The target was an ArsR/SmtB family transcription factor from Sphingomonadales: MATALDIFRALADATRLRILALLRTMELSVGELAQVLGQSQPRVSRHVKILVDAGLAERRKEGSWVFVALGVADRTGPVLAALDGWDLDGWKGAQGDHWTAADAARLAAVRAD

The starting binder was an antibody Fv, numbered here sequentially along each chain: VH: QVQLVQSGAEVKKPGSSVKVSCKASGGSISNDAVSWVRQAPGQGLEWMGWIIPATGDSNYAQKFQGRVIITADESSNTAYMELNSLKSEDTAVYYCAKSTDDDDGYNISDREDALEIWGQGTMVTVSS VL: DIVLTQTPLSLPVSLGDQASISCRSSQSVKLSNGETLFHWYLQKPGQSPKLLIYKVSNRASGVPDRFSGSGSGTDFTLKISRVEAEDLGVYFCSQADIFAPFTFGAGTKLELK

A model of the two together, with the target as the first chain:
């Protein structure tokens, strides 16, 4: 069972926040996350593991495929609500980083194929 | 400290298959990519592919697509590389390799994409 | 695939010499997230390769400060300020891409005159 400290440690990373933002929209494989994030699959896999261990993400098996999804709503709901409510740089982009818009555009390109 | 120990040398005939094992100790391989790299005698290094054992995600170099199968068994902490339809040019030392996991578990090492931990290599000789 | 061209292929030296090894990529190896996943390995006779320099210029643990890496874009250099006997062997440059086709240069053999 993840502690509160485990959850905050998992959130203290720009890539992991980007992963959470992407997973709000759909389930994605590590390969798809890597394409969107512009990072290697091994690096993304490490980030996913940290989120899974904190209960913020989960792996779901679909036949021979493995996808990453948001964790259970009781865990993820309060976290996402806090991030949305703070309207801070690196999440909603009110004074934010253009990476979230770039991620969304790359996600659309990955799924159009 | 993670160590990778590979299975012993093999002599094979053309057209046959080989399966090399790579057992880890001192740490789990489950969430890290395990890569396979080969080196023909007197030649350079050639990447073959990787697997992430926990997810089953894998990727192969195009040259080996259709001939290589990279698998893992989490319960034995072991990765495997199988190369089919062997030819004489497949004579090489085959290495498994991975990055290190030496942080506190939350800060991903900036060396994650580099192959820091290498097995000892497995000589595979293909001759008629 | 990205091709890495190392020069020279053989570099005869005397102990105490400076040595310089070049590696040129067929295209930029900078990922969309700004990272440059370009590494150097040393393989001593009869041994597995060892990581020497990661991400262009960072020395791996235990690597002496006489080794330095530099470069950008498509041109990268490894320098040894004073060659010691333990530095002899074959040096490989490498790169990683988000699709994970790690490629290596052909190697540069550092050997005694």
């Amino acid at each position: 069972m993840a502690t509160a400290l485990d959850i905050f440690r998992a959130l203290a990373d720009a890539t992991r926040l980007r992963i959470l933002a992407l997973l709000r929209t759909m389930e994605l494989s590590v390969g798809e996350l890597a394409q969107v994030l512009g990072q290697s699959q091994p690096r993304v896999s490490r980030h996913v593991k940290i989120l899974v261990d904190a209960g913020l993400a989960e792996r779901r098996k679909e036949g021979s495929w493995v996808f990453v999804a948001l964790g259970v709503a009781d865990r993820t709901g309060p976290v996402l609500a806090a991030l949305d409510g703070w309207d801070l740089d690196g999440w909603k982009g009110a004074q934010g980083d253009h990476w979230t818009a770039a991620d969304a555009a790359r996600l659309a390109a990955v799924r159009a194929d | 400290q993670v160590q990778l120990v590979q299975s012993g040398a093999e002599v094979k005939k053309p057209g046959s298959s080989v399966k090399v094992s790579c057992k880890a100790s001192g740490g789990s391989i489950s969430n890290d990519a395990v890569s396979w790299v080969r080196q023909a005698p007197g030649q350079g290094l050639e990447w073959m592919g990787w697997i992430i054992p926990a997810t089953g995600d894998s990727n192969y170099a195009q040259k080996f697509q259709g001939r290589v199968i990279i698998t893992a068994d989490e319960s034995s902490n072991t990765a495997y590389m199988e190369l089919n339809s062997l030819k004489s040019e497949d004579t090489a030392v085959y290495y498994c390799a991975k990055s290190t996991d030496d942080d506190d578990g939350y800060n991903i090492s900036d060396r994650e994409d580099a192959l820091e931990i290498w097995g000892q290599g497995t000589m595979v000789t293909v001759s008629s | 695939d990205i091709v890495l061209t190392q020069t020279p292929l053989s570099l005869p030296v005397s102990l105490g010499d400076q040595a310089s090894i070049s590696c040129r990529s067929s295209q930029s190896v900078k990922l969309s997230n700004g990272e440059t996943l370009f590494h150097w390995y040393l393989q001593k006779p009869g041994q597995s390769p060892k990581l020497l320099i990661y991400k262009v210029s960072n020395r791996a643990s235990g690597v002496p400060d006489r080794f330095s890496g530099s470069g950008s874009g498509t041109d990268f250099t490894l320098k040894i300020s004073r060659v010691e006997a333990e530095d002899l062997g074959v040096y490989f440059c490498s790169q990683a891409d988000i699709f994970a086709p790690f490629t290596f240069g052909a190697g540069t053999k550092l050997e005694l005159k």

The site was mostly helical and rich in positive charge. It centred on the target's Gly38–Ser40 loop and the following helix, which carries Gln41, Pro42, Arg43, Arg46 and Lys49. The binder's heavy chain covered that helix and reached across to target Arg9 and Arg16, while its light chain met the loop and nearby Gln35. Every structure and binding outcome described here was computed rather than measured.

## Step 1: heavy-chain A33F and light-chain I98V

Per the model, heavy-chain A33F with light-chain I98V probably left recognition of the target intact. In CDR-H1, Phe33 rested on target Pro42 as alanine had. In CDR-L3, the shorter Val98 kept target Gln39 but traded Gly38 for Ala34. Elsewhere, heavy-chain Glu112 gained a salt bridge to target Arg43, and heavy-chain Asn31 lost target Lys49. The starting design remained the parent, meaning the best design so far.

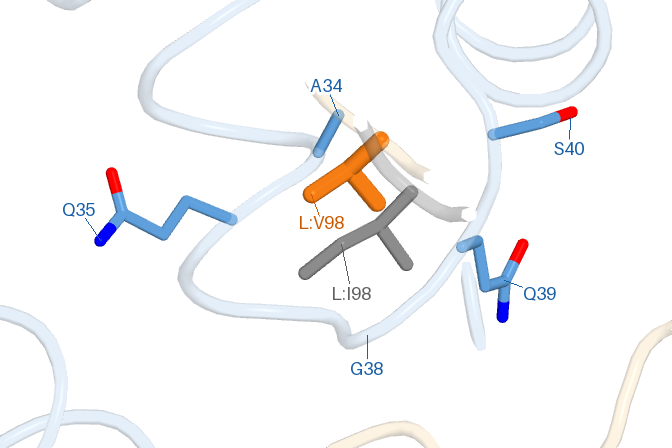
Light-chain I98V, with the old side chain gray, the new one orange, and target Ala34, Gln35, Gly38, Gln39 and Ser40 blue. In every panel, a dashed line is a polar contact in that particular model; the discussion ignores those that don't recur across predictions.

## Step 2: heavy-chain G105M and light-chain F99T

With heavy-chain G105M and light-chain F99T, predicted target engagement was comparable to the parent's. Met105 in CDR-H3 only grazed target Arg46 and Io50, so its added bulk found little to cover. Thr99 in CDR-L3 reduced phenylalanine's packing against target Gln35 to a glancing contact. Neither substitution was kept.

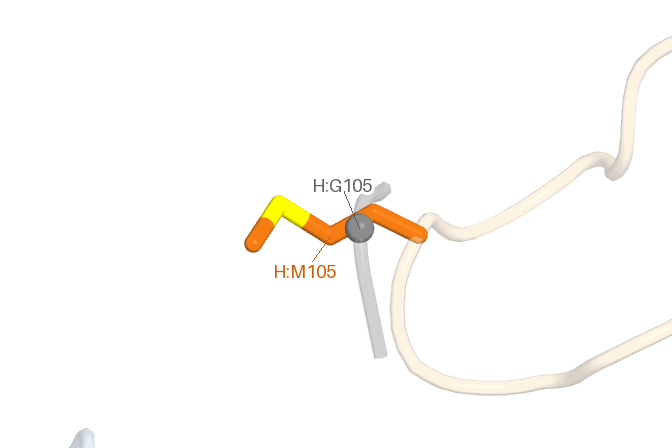
Heavy-chain G105M, with no target residue near enough to be drawn.

## Step 3: heavy-chain A33F

The binder was altered by heavy-chain A33F alone, and its modelled grip stayed as it was. The ring again lay against target Pro42. Light-chain Ile98 gained a backbone hydrogen bond to target Gln41, while heavy-chain Asn31 and Ile108 lost their packing on target Lys49 and Ile50, respectively. There seemed to be room for a ring but no net reward, and alanine stayed.

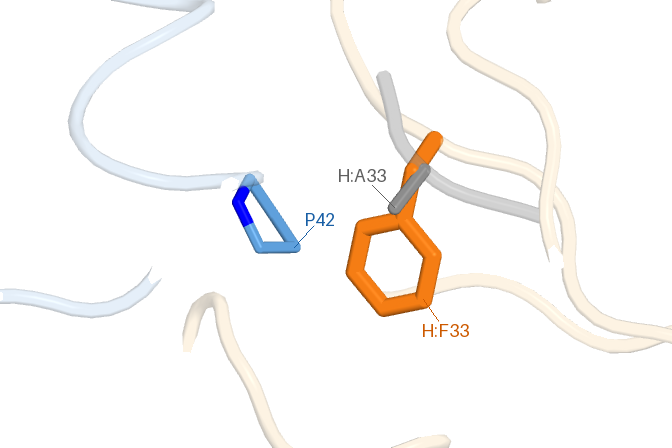
Heavy-chain A33F beside target Pro42.

## Step 4: light-chain I98V

With light-chain I98V alone, the binder was expected to bind equally well. Valine kept target Gly38 and Gln39 and added Ala34 and Gln35. Touching more residues did not amount to a better interface, and the parent was unchanged.

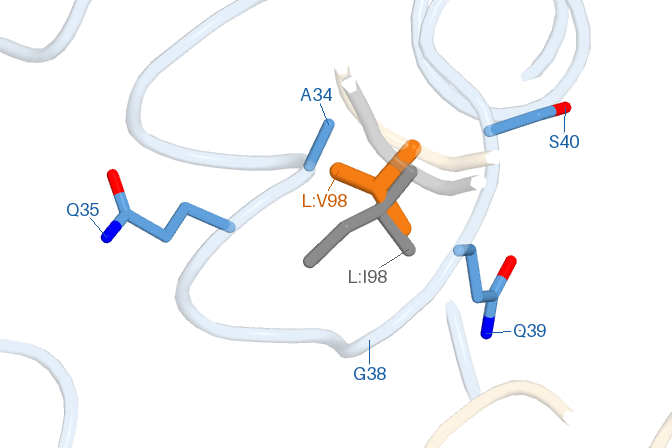
Light-chain I98V with target Ala34, Gln35 and the Gly38–Ser40 loop.

## Step 5: heavy-chain E112L and light-chain E35D

Per the model, heavy-chain E112L with light-chain E35D probably enhanced recognition, and by a large margin. Glu112 in CDR-H3 had packed against target Arg46 and formed a salt bridge with it. Leucine instead settled on target Pro42 and Arg43, and neighbouring heavy-chain Asp113 gained a salt bridge to that arginine. Light-chain position 35, in CDR-L1, had no lasting target contact before or after.

Leucine plausibly suited the proline ring and the aliphatic stem of the arginine, and the old salt bridge may have been dispensable because heavy-chain Asp32 also paired with target Arg46. Neither substitution was tested alone, however, so the credit belonged to the pair. Both were carried forward.

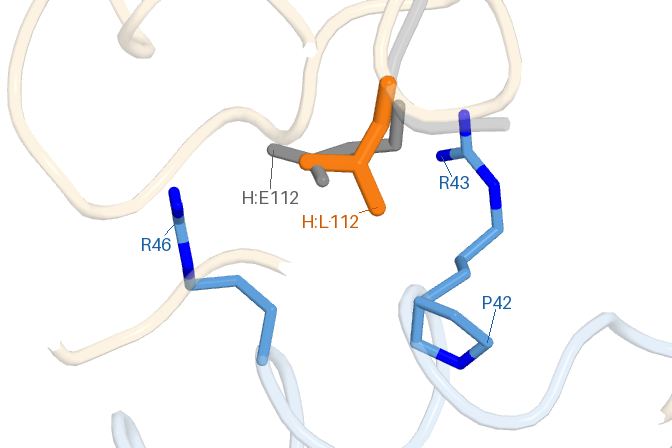
Heavy-chain E112L with target Pro42, Arg43 and Arg46.

## Step 6: light-chain P101R

With light-chain P101R, predicted engagement improved relative to the new parent. Neither proline nor arginine at this CDR-L3 position held a stable contact with the target, but the surroundings changed. Heavy-chain Ile108 gained a backbone hydrogen bond to target Arg43, light-chain Asn33 hydrogen-bonded to the backbone of target Gly38, and light-chain Ala100 met target Pro42. In exchange, heavy-chain Trp50 and Ile52 left that proline, and light-chain Asn33 left target Gln39.

The effect was probably indirect, perhaps because removing proline's backbone constraint let the loop settle differently. This design became the parent.

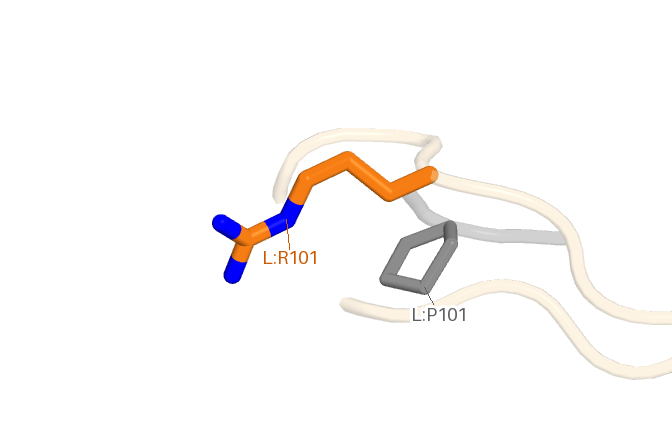
Light-chain P101R, with no target residue close enough to show.

## Step 7: heavy-chain D102N and light-chain I98L

Heavy-chain D102N and light-chain I98L were introduced together, and the computed grip held steady. Asp102 in CDR-H3 had only brushed target Arg46, so neutralising it probably gave up little. Leu98 added target Gln35 and kept isoleucine's contacts, including a backbone-to-backbone hydrogen bond with target Gln41. Neither was adopted.

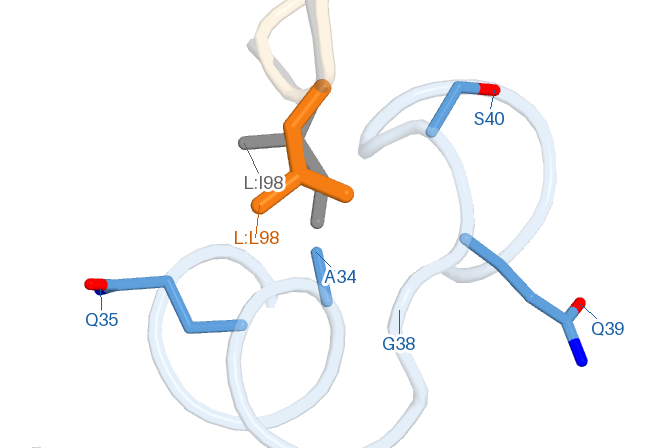
Light-chain I98L near target Ala34, Gln35, Gly38, Gln39 and Ser40.

## Step 8: heavy-chain N31P and light-chain F99Y

Given heavy-chain N31P and light-chain F99Y, the binder was predicted to bind about as well as the parent. Pro31 in CDR-H1 kept target Lys49 and added Arg46. Tyr99 preserved the packing on target Gln35 and also hydrogen-bonded to it. Heavy-chain Ile108, however, stopped packing against target Arg43, which may have offset those gains. The parent stood.

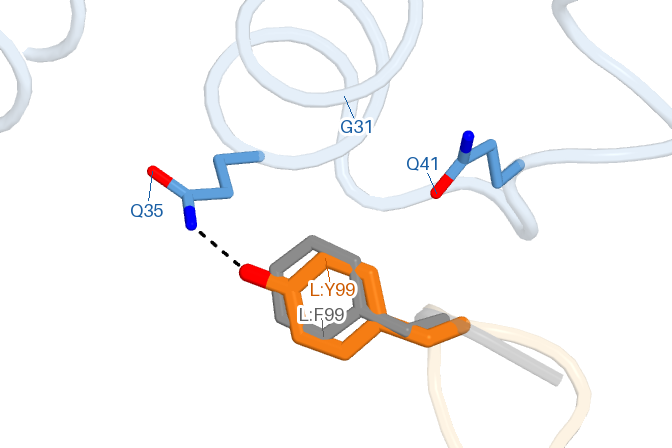
Light-chain F99Y with target Gly31, Gln35 and Gln41.

## Step 9: heavy-chain D113W

Per the model, heavy-chain D113W probably impaired recognition severely. Asp113 in CDR-H3 had made a hydrogen bond to target Ser40 and a salt bridge to Arg43. Tryptophan lay against both residues and Pro42 but reproduced neither polar interaction, and heavy-chain Ile108 lost its backbone hydrogen bond to target Arg43.

New CDR-H2 packing on target Pro42 and Lys49 did not compensate. This spot appeared to need a small, charged hydrogen-bond acceptor more than a large surface, and aspartate was retained.

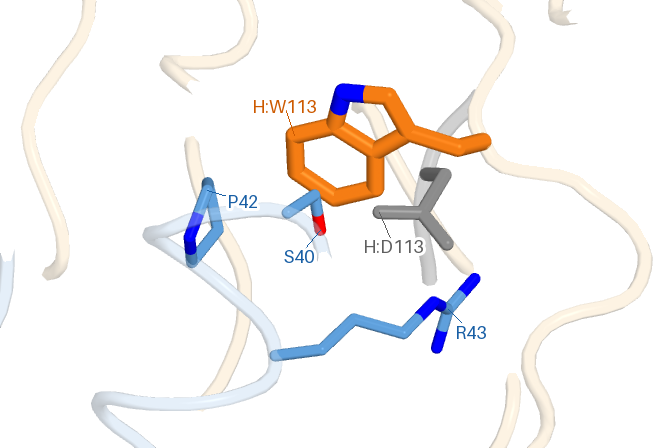
Heavy-chain D113W with target Ser40, Pro42 and Arg43.

## Step 10: heavy-chain D110N

After heavy-chain D110N, modelled engagement was comparable to the parent's. Both aspartate and asparagine at this CDR-H3 position merely skimmed target Arg43. An acid near an arginine apparently mattered little without a salt bridge between them. The substitution was not kept.

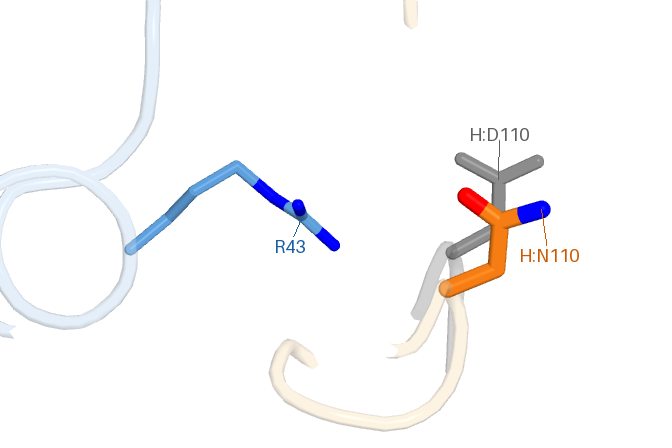
Heavy-chain D110N near target Arg43.

## Step 11: heavy-chain I108R and D113L

The binder was altered by heavy-chain I108R and D113L, and its predicted grip loosened greatly. Ile108 in CDR-H3 had nestled among target Arg43, Arg46, His47 and Ile50. Arginine kept only the backbone hydrogen bond to Arg43. Leu113 touched target Ser40 and Pro42 but lacked aspartate's polar bonds.

The pose shifted as well. Despite some new CDR-H2 packing, heavy-chain Asn31, Asp32 and Thr55 lost target Lys49, Arg46 and Arg59, respectively. A positive charge probably suited this basic patch poorly, but replacing Asp113 alone had already been very costly, so the blame could not be divided. Both were dropped.

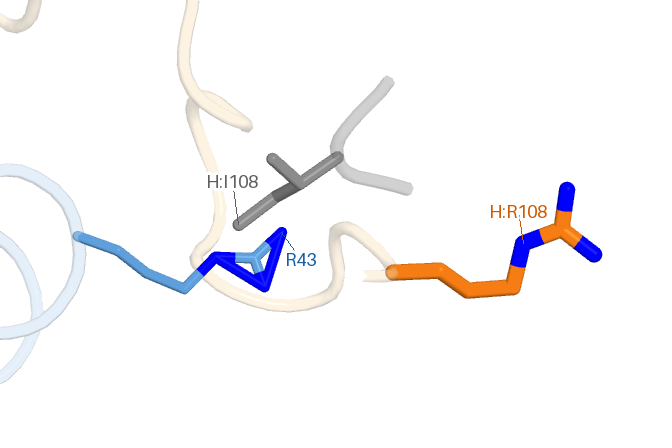
Heavy-chain I108R beside target Arg43, with the old binder laid onto the new pose.

## Step 12: light-chain L31Y and F99G

With light-chain L31Y and F99G, the binder was expected to bind worse. Tyr31 in CDR-L1 stayed at the fringe of target Gly38 and Ser40, like leucine. Gly99 gave up target Gln35, although light-chain Ile98 picked it up.

Threonine had lost the same packing in step 2 without a net penalty, so that loss was not a sufficient explanation. Glycine's flexibility or tyrosine's bulk may have contributed. The parent was retained.

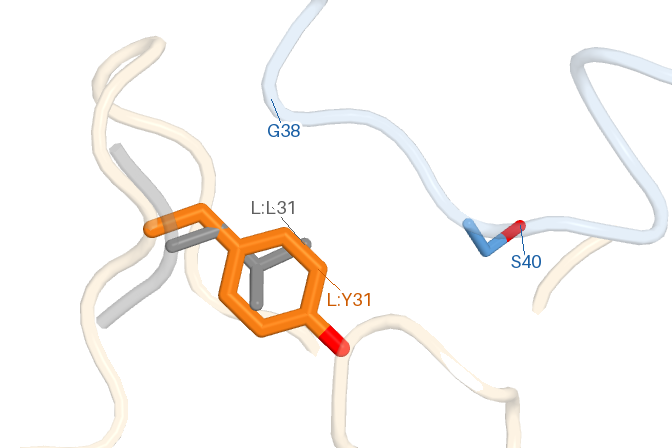
Light-chain L31Y near target Gly38 and Ser40.

## Step 13: heavy-chain L112F and D113Y

Per the model, heavy-chain L112F with D113Y probably impaired recognition. Phe112 lost leucine's hold on target Arg43 and found no steady partner. Tyr113 covered target Ser40, Pro42 and Arg43 without the hydrogen bond or salt bridge, and heavy-chain Asp32 lost its salt bridge to target Arg46. The result fitted a preference for aspartate at 113, though phenylalanine could have shared the cost. Neither was carried forward.

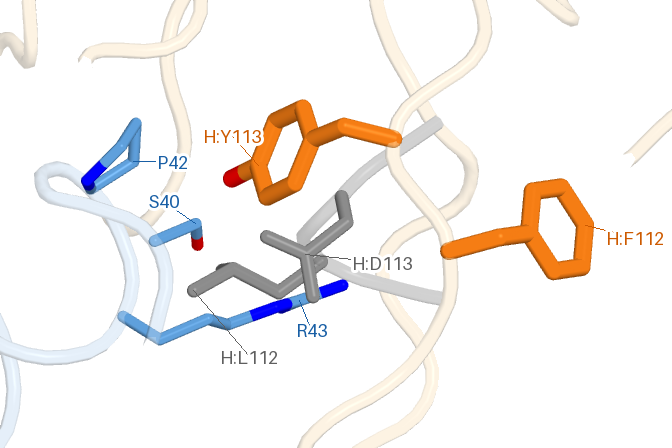
Heavy-chain D113Y and L112F with target Ser40, Pro42 and Arg43.

## Step 14: heavy-chain Y106R and light-chain L31Y

With heavy-chain Y106R and light-chain L31Y, computed engagement fell below the parent's. Tyr106 in CDR-H3 had lain across target Arg9, Ala10 and Ile50. Arginine kept the backbone hydrogen bond to target Arg16, but lost Ala10 and Ile50 and set its charge beside that of Arg9. Light-chain Tyr31 remained peripheral, and light-chain Ile98 lost target Gly38.

Repulsion and lost packing were plausible causes, but L31Y had also been present in step 12 and could not be cleared. The pair was discarded.

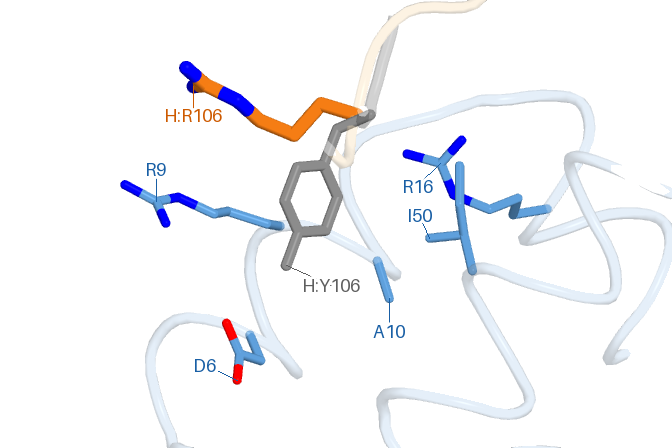
Heavy-chain Y106R among target Asp6, Arg9, Ala10, Arg16 and Ile50.

## Step 15: heavy-chain D57K

Heavy-chain D57K was introduced in CDR-H2, and the modelled grip loosened. Aspartate had only grazed target Val30 and Gln41, and lysine grazed just Gln41. Light-chain Ile98 also traded target Gly38 for Gln35. These small changes did not explain the result, though reversing a charge near such a basic site may have been unfavourable at longer range. Aspartate stayed.

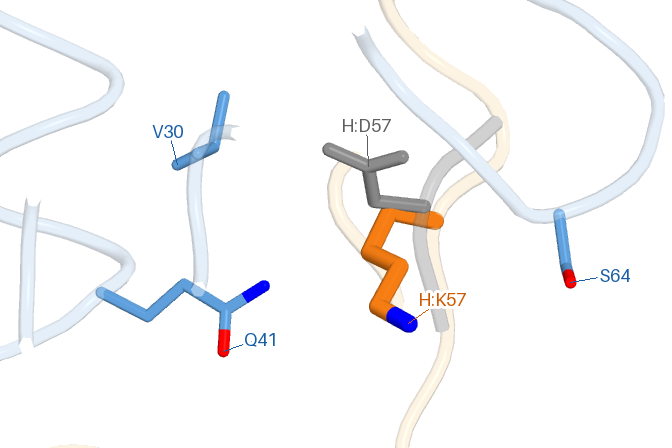
Heavy-chain D57K with target Val30, Gln41 and Ser64.

## Step 16: light-chain I98L

Given light-chain I98L alone, the binder was predicted to bind equally well. As in step 7, leucine added target Gln35 while keeping Ala34, Gly38, Gln39 and the backbone bond with Gln41. Together with the valine results, this suggested that the exact aliphatic shape mattered little here. Isoleucine was retained.

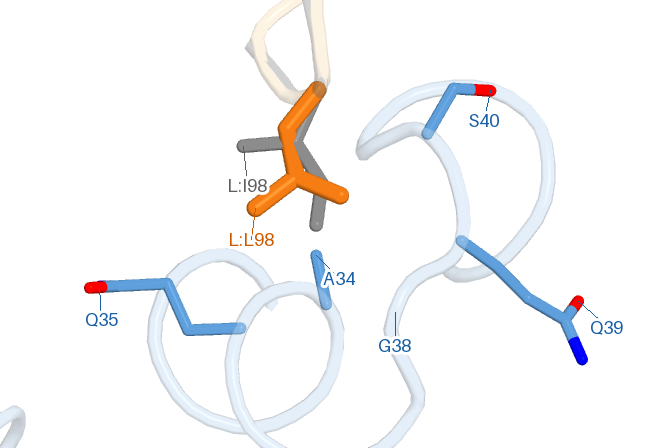
Light-chain I98L with target Ala34, Gln35 and the Gly38–Ser40 loop.

## Step 17: heavy-chain S109P

Per the model, heavy-chain S109P probably left recognition intact. This CDR-H3 residue bonded to target Arg43 through its backbone, and proline preserved that bond, presumably because it still offered a carbonyl oxygen. The parent was unchanged.

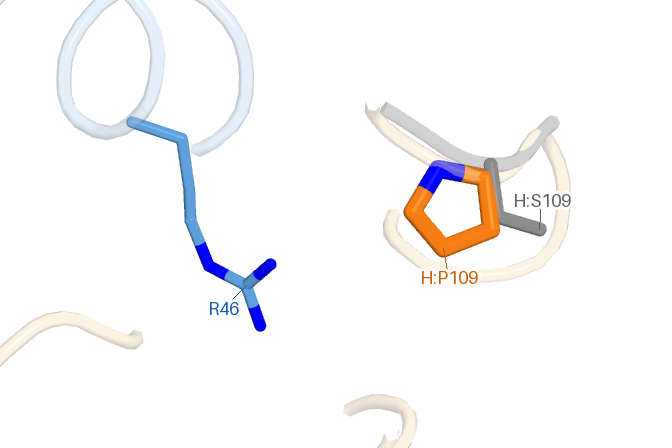
Heavy-chain S109P near target Arg46.

## The best design and what the predictions favoured

The best design combined heavy-chain E112L with light-chain E35D and P101R, and was predicted to bind far better than the start: VH: QVQLVQSGAEVKKPGSSVKVSCKASGGSISNDAVSWVRQAPGQGLEWMGWIIPATGDSNYAQKFQGRVIITADESSNTAYMELNSLKSEDTAVYYCAKSTDDDDGYNISDRLDALEIWGQGTMVTVSS VL: DIVLTQTPLSLPVSLGDQASISCRSSQSVKLSNGDTLFHWYLQKPGQSPKLLIYKVSNRASGVPDRFSGSGSGTDFTLKISRVEAEDLGVYFCSQADIFARFTFGAGTKLELK

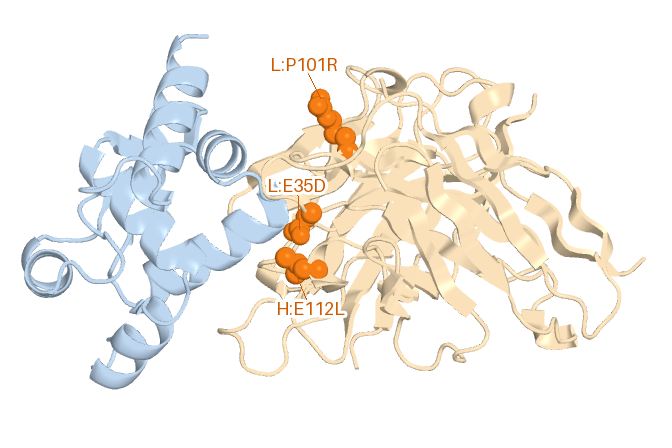
The whole final complex, with the target pale blue, the binder pale orange and the side chains that differ from the start as orange spheres.

The predictions favoured a binder that met the target's basic helix with both well-placed acids and nonpolar packing. Heavy-chain Asp113, bonded to target Ser40 and Arg43, had the clearest support, while heavy-chain Asp32 paired with target Arg46. Aliphatic heavy-chain Ile108 and Leu112 packed along the helix, and aromatic heavy-chain Tyr106 covered target Arg9, Ala10 and Ile50, although these positions were only ever changed alongside another.

In the light chain, the model preferred arginine to proline at 101, apparently for an indirect reason. It accepted isoleucine, valine or leucine at 98 and, in paired substitutions, tyrosine or threonine in place of Phe99.

The main things to avoid were a hydrophobic or aromatic replacement for heavy-chain Asp113 and a lysine at heavy-chain 57. Paired substitutions also cast doubt on arginine at heavy-chain 106 or 108, phenylalanine at heavy-chain 112, tyrosine at light-chain 31 and glycine at light-chain 99. Extra bulk at heavy-chain 33 or 105 was tolerated but brought no predicted gain.